The target is a putative DNA-binding protein from Clostridium thermarum.

Target sequence: MENHVEMSMLMGFYGTLLTEKQQDILSMYYDENLSLAEISEITNTSRQAIHDIIRRCHKQLLEYEEKLKLKENSIRNTEAKHSLLNSIRELKENISDSACREKIEAIEQEILKLL

Starting nanobody binder, numbered sequentially along its chain: EVQLVESGGGLVQTGGSLRLSCTASGSLSSFILMGWYRQVPGTQYELVAGITGGGYTEYEDSVKGRFTISRDNAKNTLYLQMNSLKPEDTGMYYCAGLKRGARRLSWGQGTQVTVSS

All structures and effects on binding were predicted by computation, not measured.

## Trial 1: L33Q

The binder's L33, in CDR1, rested against target V5 and M9. Engineered into the starting design, L33Q was predicted to preserve binding. Glutamine kept the V5 contact and exchanged M9 for target S8, suggesting that this position tolerated some polarity. The starting design remained the current lead.

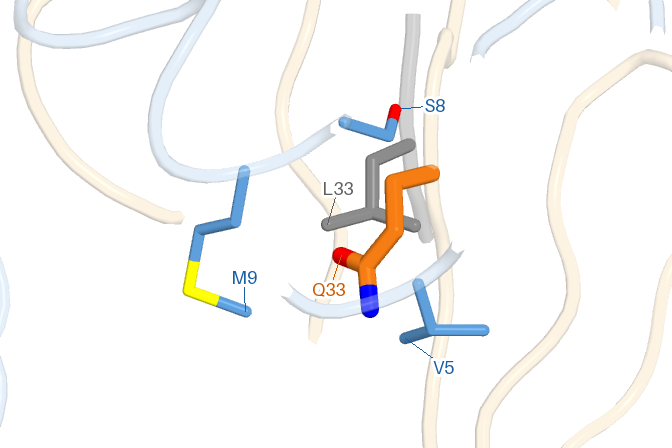
L33Q beside target V5, S8 and M9, with the old side chain gray, the new one orange and target residues blue. Only one of the repeated predictions is pictured each time, with dashes for its possible hydrogen bonds; some don't hold up in repeat predictions, and the text doesn't count them.

## Trial 2: E58L and R103H

In CDR2, binder E58 lay against target N3 and V5, while R103 in CDR3 grazed target F13 and S74. With E58L and R103H in place, predicted binding was far weaker than for the current lead. No reliable pose emerged, and neither substitution could be blamed individually. Both were dropped.

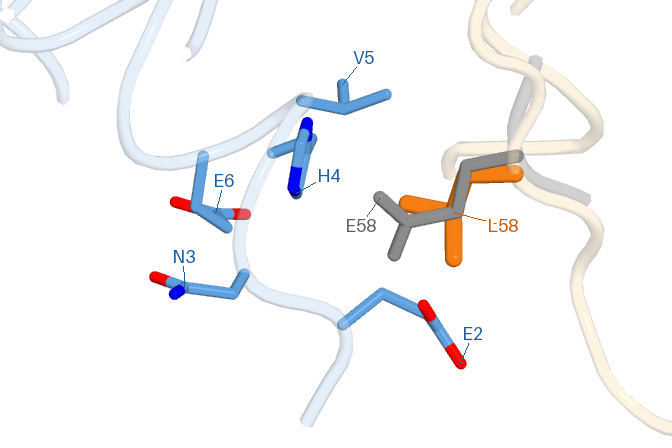
E58L with target residues E2 through E6.

## Trial 3: R104L and L105W

Binder R104 brushed target F13, S74 and L115; its neighbor L105 touched target I75 and hydrogen-bonded to S74 through its own backbone. R104L with L105W seemed to leave predicted affinity where it was, and the pair was not kept. Leucine found no steady partner, while tryptophan settled against target M9 and F13. Binder L98 lost its contact with M9, so one hydrophobic contact may simply have replaced another.

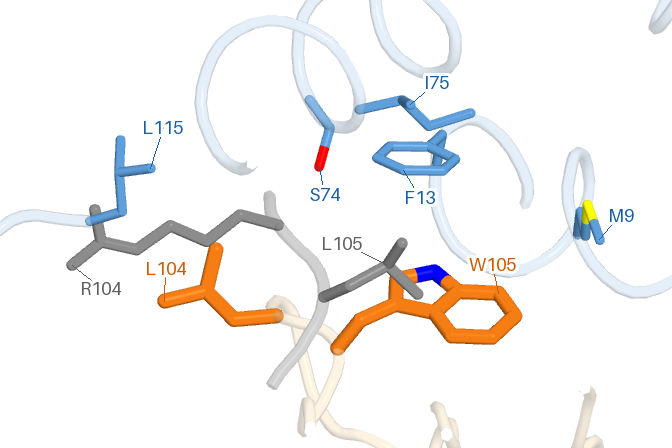
R104L and L105W with target M9, F13, S74, I75 and L115.

## Trial 4: T52F and G101D

Binder T52 touched target V5 and D31 and hydrogen-bonded to the D31 backbone, while binder G101 shared a backbone hydrogen bond with target G12. The T52F and G101D variant was predicted to bind far worse and was discarded. It could not be placed with confidence. Either larger side chain might have obstructed a close approach to the target backbone.

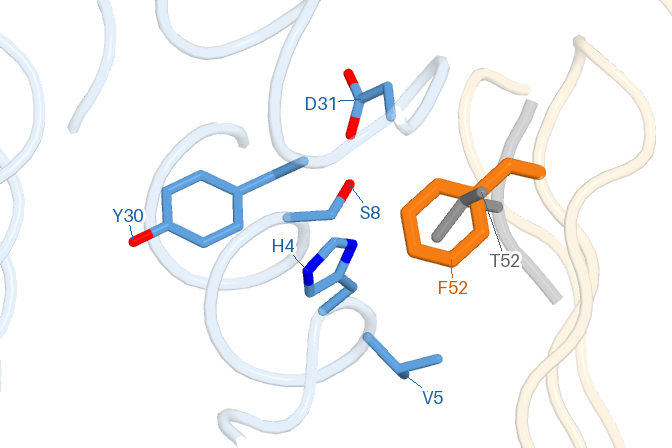
T52F with target H4, V5, S8, Y30 and D31.

## Trial 5: T57M

Binder T57 made only glancing contact with target V5. As a result of T57M, computed affinity was neither gained nor lost, and the current lead stood. Methionine formed no lasting contact, so its added hydrophobic surface probably went unused.

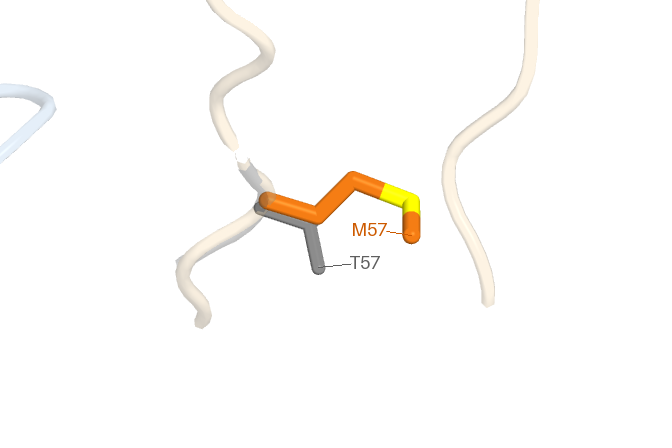
T57M, with no target residue near enough to be drawn.

## Trial 6: L33M

Binder L33 still sat against target V5 and M9. For the L33M variant, predicted binding was stronger, and it became the current lead. Methionine retained only M9, while binder T52 reached target S8 and binder E58 engaged target H4. Binder G54 and R100 lost their bonds to target D31, and R100 also released target S27. A flexible, unbranched hydrophobic chain may have let the interface settle differently, although these mixed changes did not clearly explain the gain.

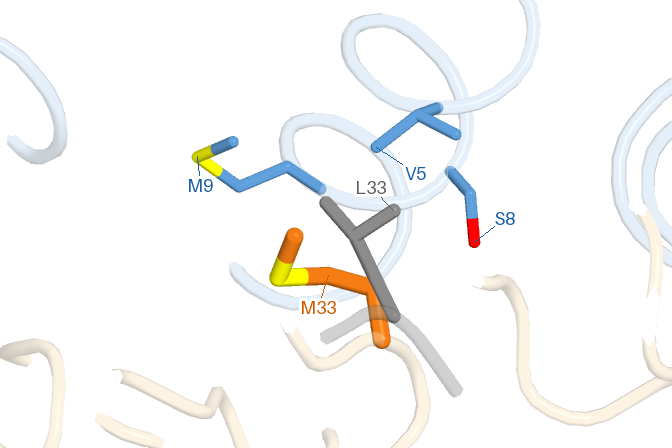
L33M with target V5, S8 and M9.

## Trial 7: K99A

Binder K99, in CDR3, scarcely reached target G12. Introduced into the current lead, K99A preserved modelled binding and was not carried forward. Alanine had no stable contact with the target, and the lysine had probably contributed little. Elsewhere, the backbone bond between binder G54 and target D31 returned, while binder I32 lost contact with target M11 and G12.

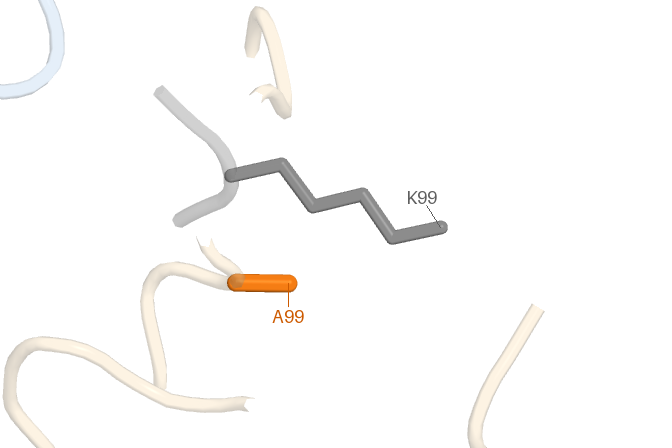
K99A, with no target residue close enough to appear.

## Trial 8: M33A and Y56K

Binder M33 leaned on target M9, and Y56 in CDR2 on target H4 and N33. With M33A and Y56K in place, predicted binding was stronger, and both entered the current lead. Each new residue kept its predecessor's partners. Binder I32 moved from target M11 and G12 to D31, with which binder G54 regained its backbone bond. Less bulk may have eased the fit, or lysine may have suited the nearby acidic target residues D31 and E32, but the two substitutions were not tested apart.

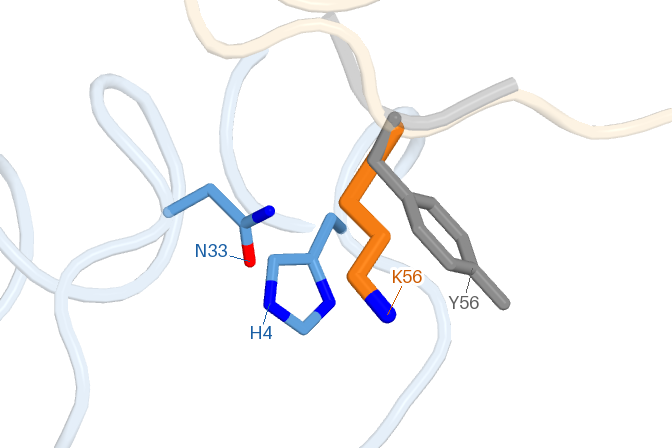
Y56K with target H4 and N33, the old binder laid onto the new pose.

## Trial 9: G54L

Binder G54, in CDR2, was hydrogen-bonded to target D31, backbone to backbone. G54L appeared to leave predicted affinity far lower and was rejected. Leucine lost that bond and lay against target E32. The pose shifted, taking binder framework residue Y37 from target I75 to E6 and M9. There was probably no room for a bulky side chain in the original arrangement.

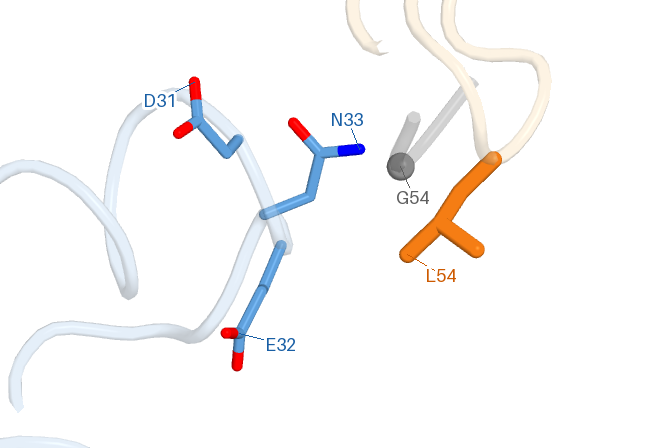
G54L with target D31, E32 and N33.

## Trial 10: G54N

The current lead retained G54 and its backbone bond to target D31. The G54N variant was expected to bind worse, so glycine stayed. Asparagine touched D31 and bonded to its backbone, but the direct link between the two main chains was gone. A polar side chain apparently could not make up for the close fit or backbone freedom that glycine allowed.

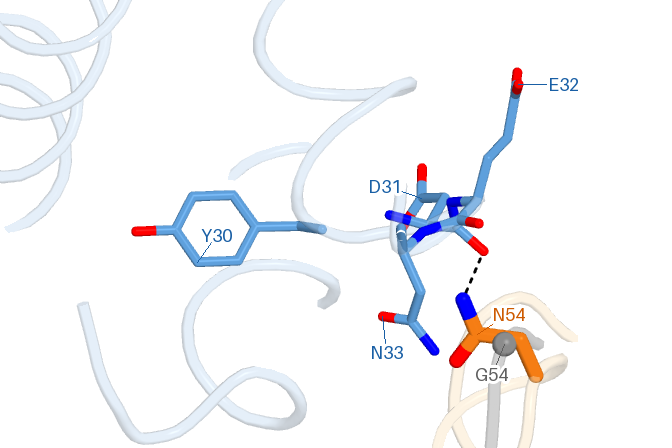
G54N with target Y30, D31, E32 and N33.

## Trial 11: I32R

Binder I32, in CDR1, presented a hydrocarbon side chain to the target's acidic D31. As a result of I32R, predicted affinity was gained, and the variant became the current lead. Arginine formed a salt bridge with D31, lay along target M11 and G12, and hydrogen-bonded with target S8. It likely suited this site because its long stem could cover nonpolar surface while its positive tip paired with the carboxylate.

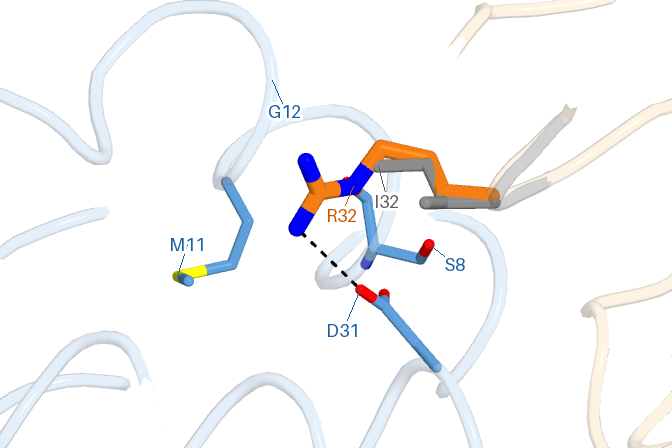
I32R with target S8, M11, G12 and D31.

## Trial 12: G54S

Binder G54 still met target D31 through their main chains. When the G54S variant was assessed, its computed binding was weaker than that of the current lead, and it was set aside. Serine bonded to the D31 backbone and touched target E32, but D31 lost its backbone bond to binder G53 and its salt bridge to binder R100. Even a small side chain seemed to disturb this turn.

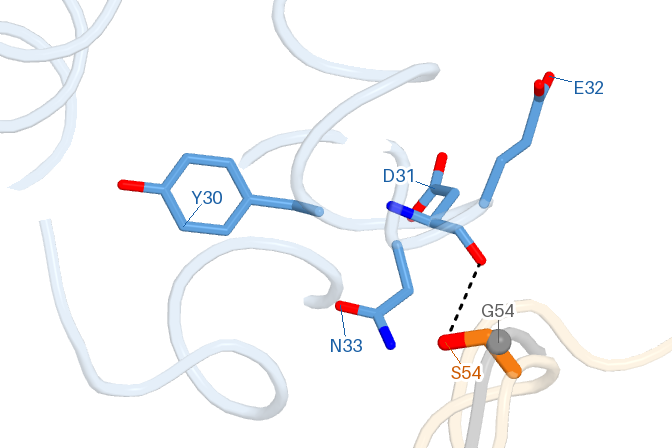
G54S with target Y30, D31, E32 and N33.

## Trial 13: R104E

Binder R104 now hydrogen-bonded to the backbone of target L115 and lay near another positive charge, target K81. Built into the current lead, R104E preserved predicted binding and was not retained. Glutamate made no persistent contact. Relief of repulsion may have offset the lost bond, or both may have mattered little.

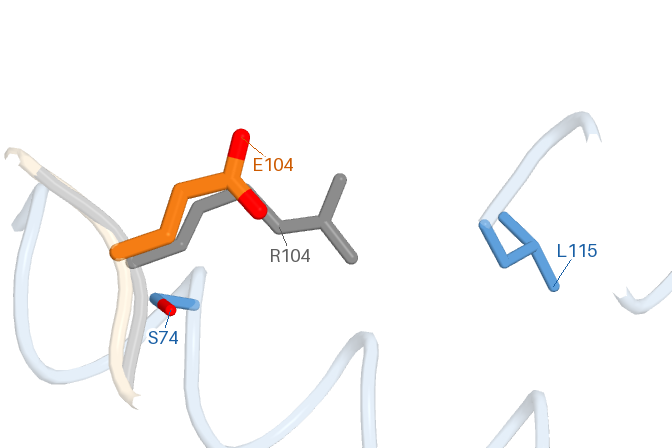
R104E with target S74 and L115.

## Trial 14: L98Q

Binder L98, in CDR3, rested on target M9. With L98Q in place, modelled binding was about the same as for the current lead, which was kept. Glutamine touched both M9 and target G12, suggesting that its methylene groups could stand in for leucine.

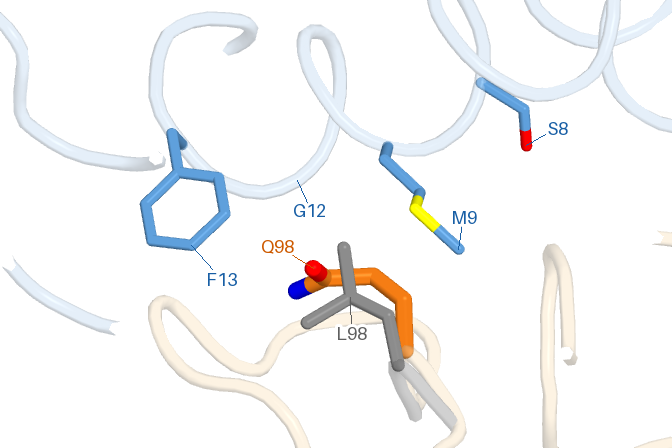
L98Q with target S8, M9, G12 and F13.

## Trial 15: E58S

Binder E58 touched target V5 and hydrogen-bonded to the backbone of target E6. E58S seemed to leave predicted affinity unchanged and was not adopted. Serine kept the V5 contact without the hydrogen bond, implying that neither that bond nor the negative charge added much.

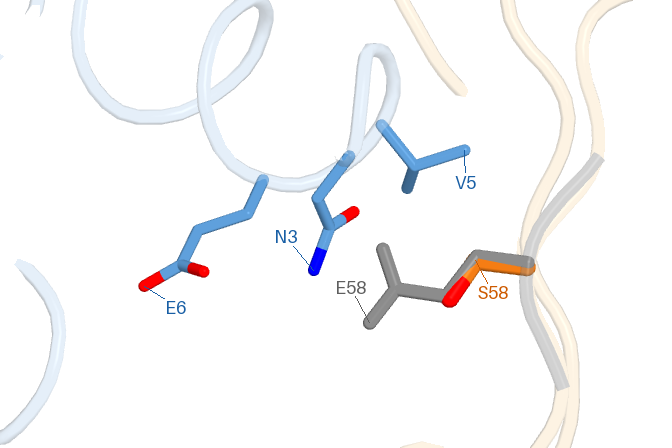
E58S with target N3, V5 and E6.

## Trial 16: E58Q and R103K

Binder E58 still engaged target V5 and E6, and binder R103 hydrogen-bonded to target T16. The E58Q and R103K variant was predicted to bind about as well as the current lead, which stayed in place. Glutamine touched target N3 and V5 and bonded to the V5 and E6 backbone, while lysine bonded to the backbone of target F13. These conservative substitutions probably traded contacts of similar worth.

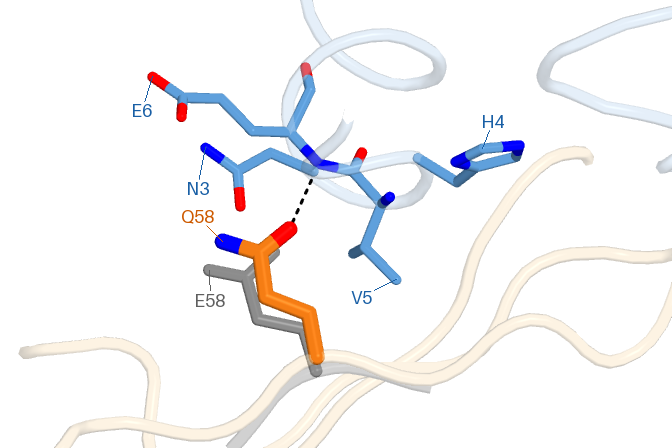
E58Q with target N3, H4, V5 and E6.

## What the target wants from a binder

The best design came from trial 11. It carried I32R, L33A and Y56K and was predicted to bind far better than the start, with a confidently modelled interface.

Final sequence: EVQLVESGGGLVQTGGSLRLSCTASGSLSSFRAMGWYRQVPGTQYELVAGITGGGKTEYEDSVKGRFTISRDNAKNTLYLQMNSLKPEDTGMYYCAGLKRGARRLSWGQGTQVTVSS

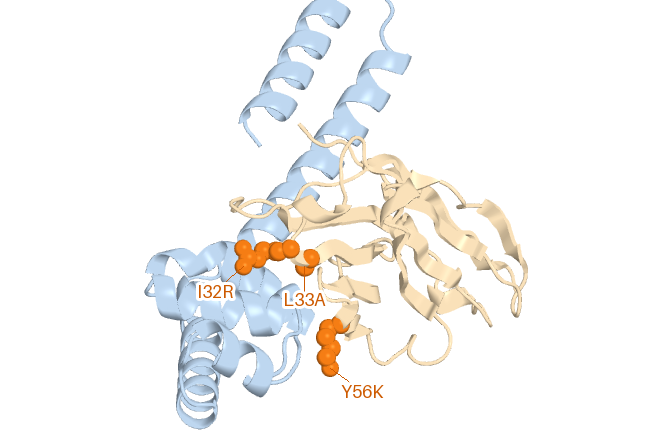
The final complex, with the target pale blue, the binder pale orange and side chains that differ from the start as orange spheres.

The predictions favored a binder that surrounded target D31 with positive charge and backbone hydrogen bonds. Binder R32 and R100 supplied the salt bridges, and G53 and G54 the close backbone approach. Against target M9, binder position 33 did better with methionine than leucine, and better again with alanine when lysine at 56 accompanied it. The binder's framework aromatics Y37, Y45, Y94 and W107 covered the target helix from I75 to H82, although they were never varied.

Binder positions 57, 58, 98, 99 and 104 each accepted a single substitution without predicted benefit. The predictions argued against replacing G54, where small, polar and bulky side chains all fared worse, and against the pairs T52F with G101D and E58L with R103H.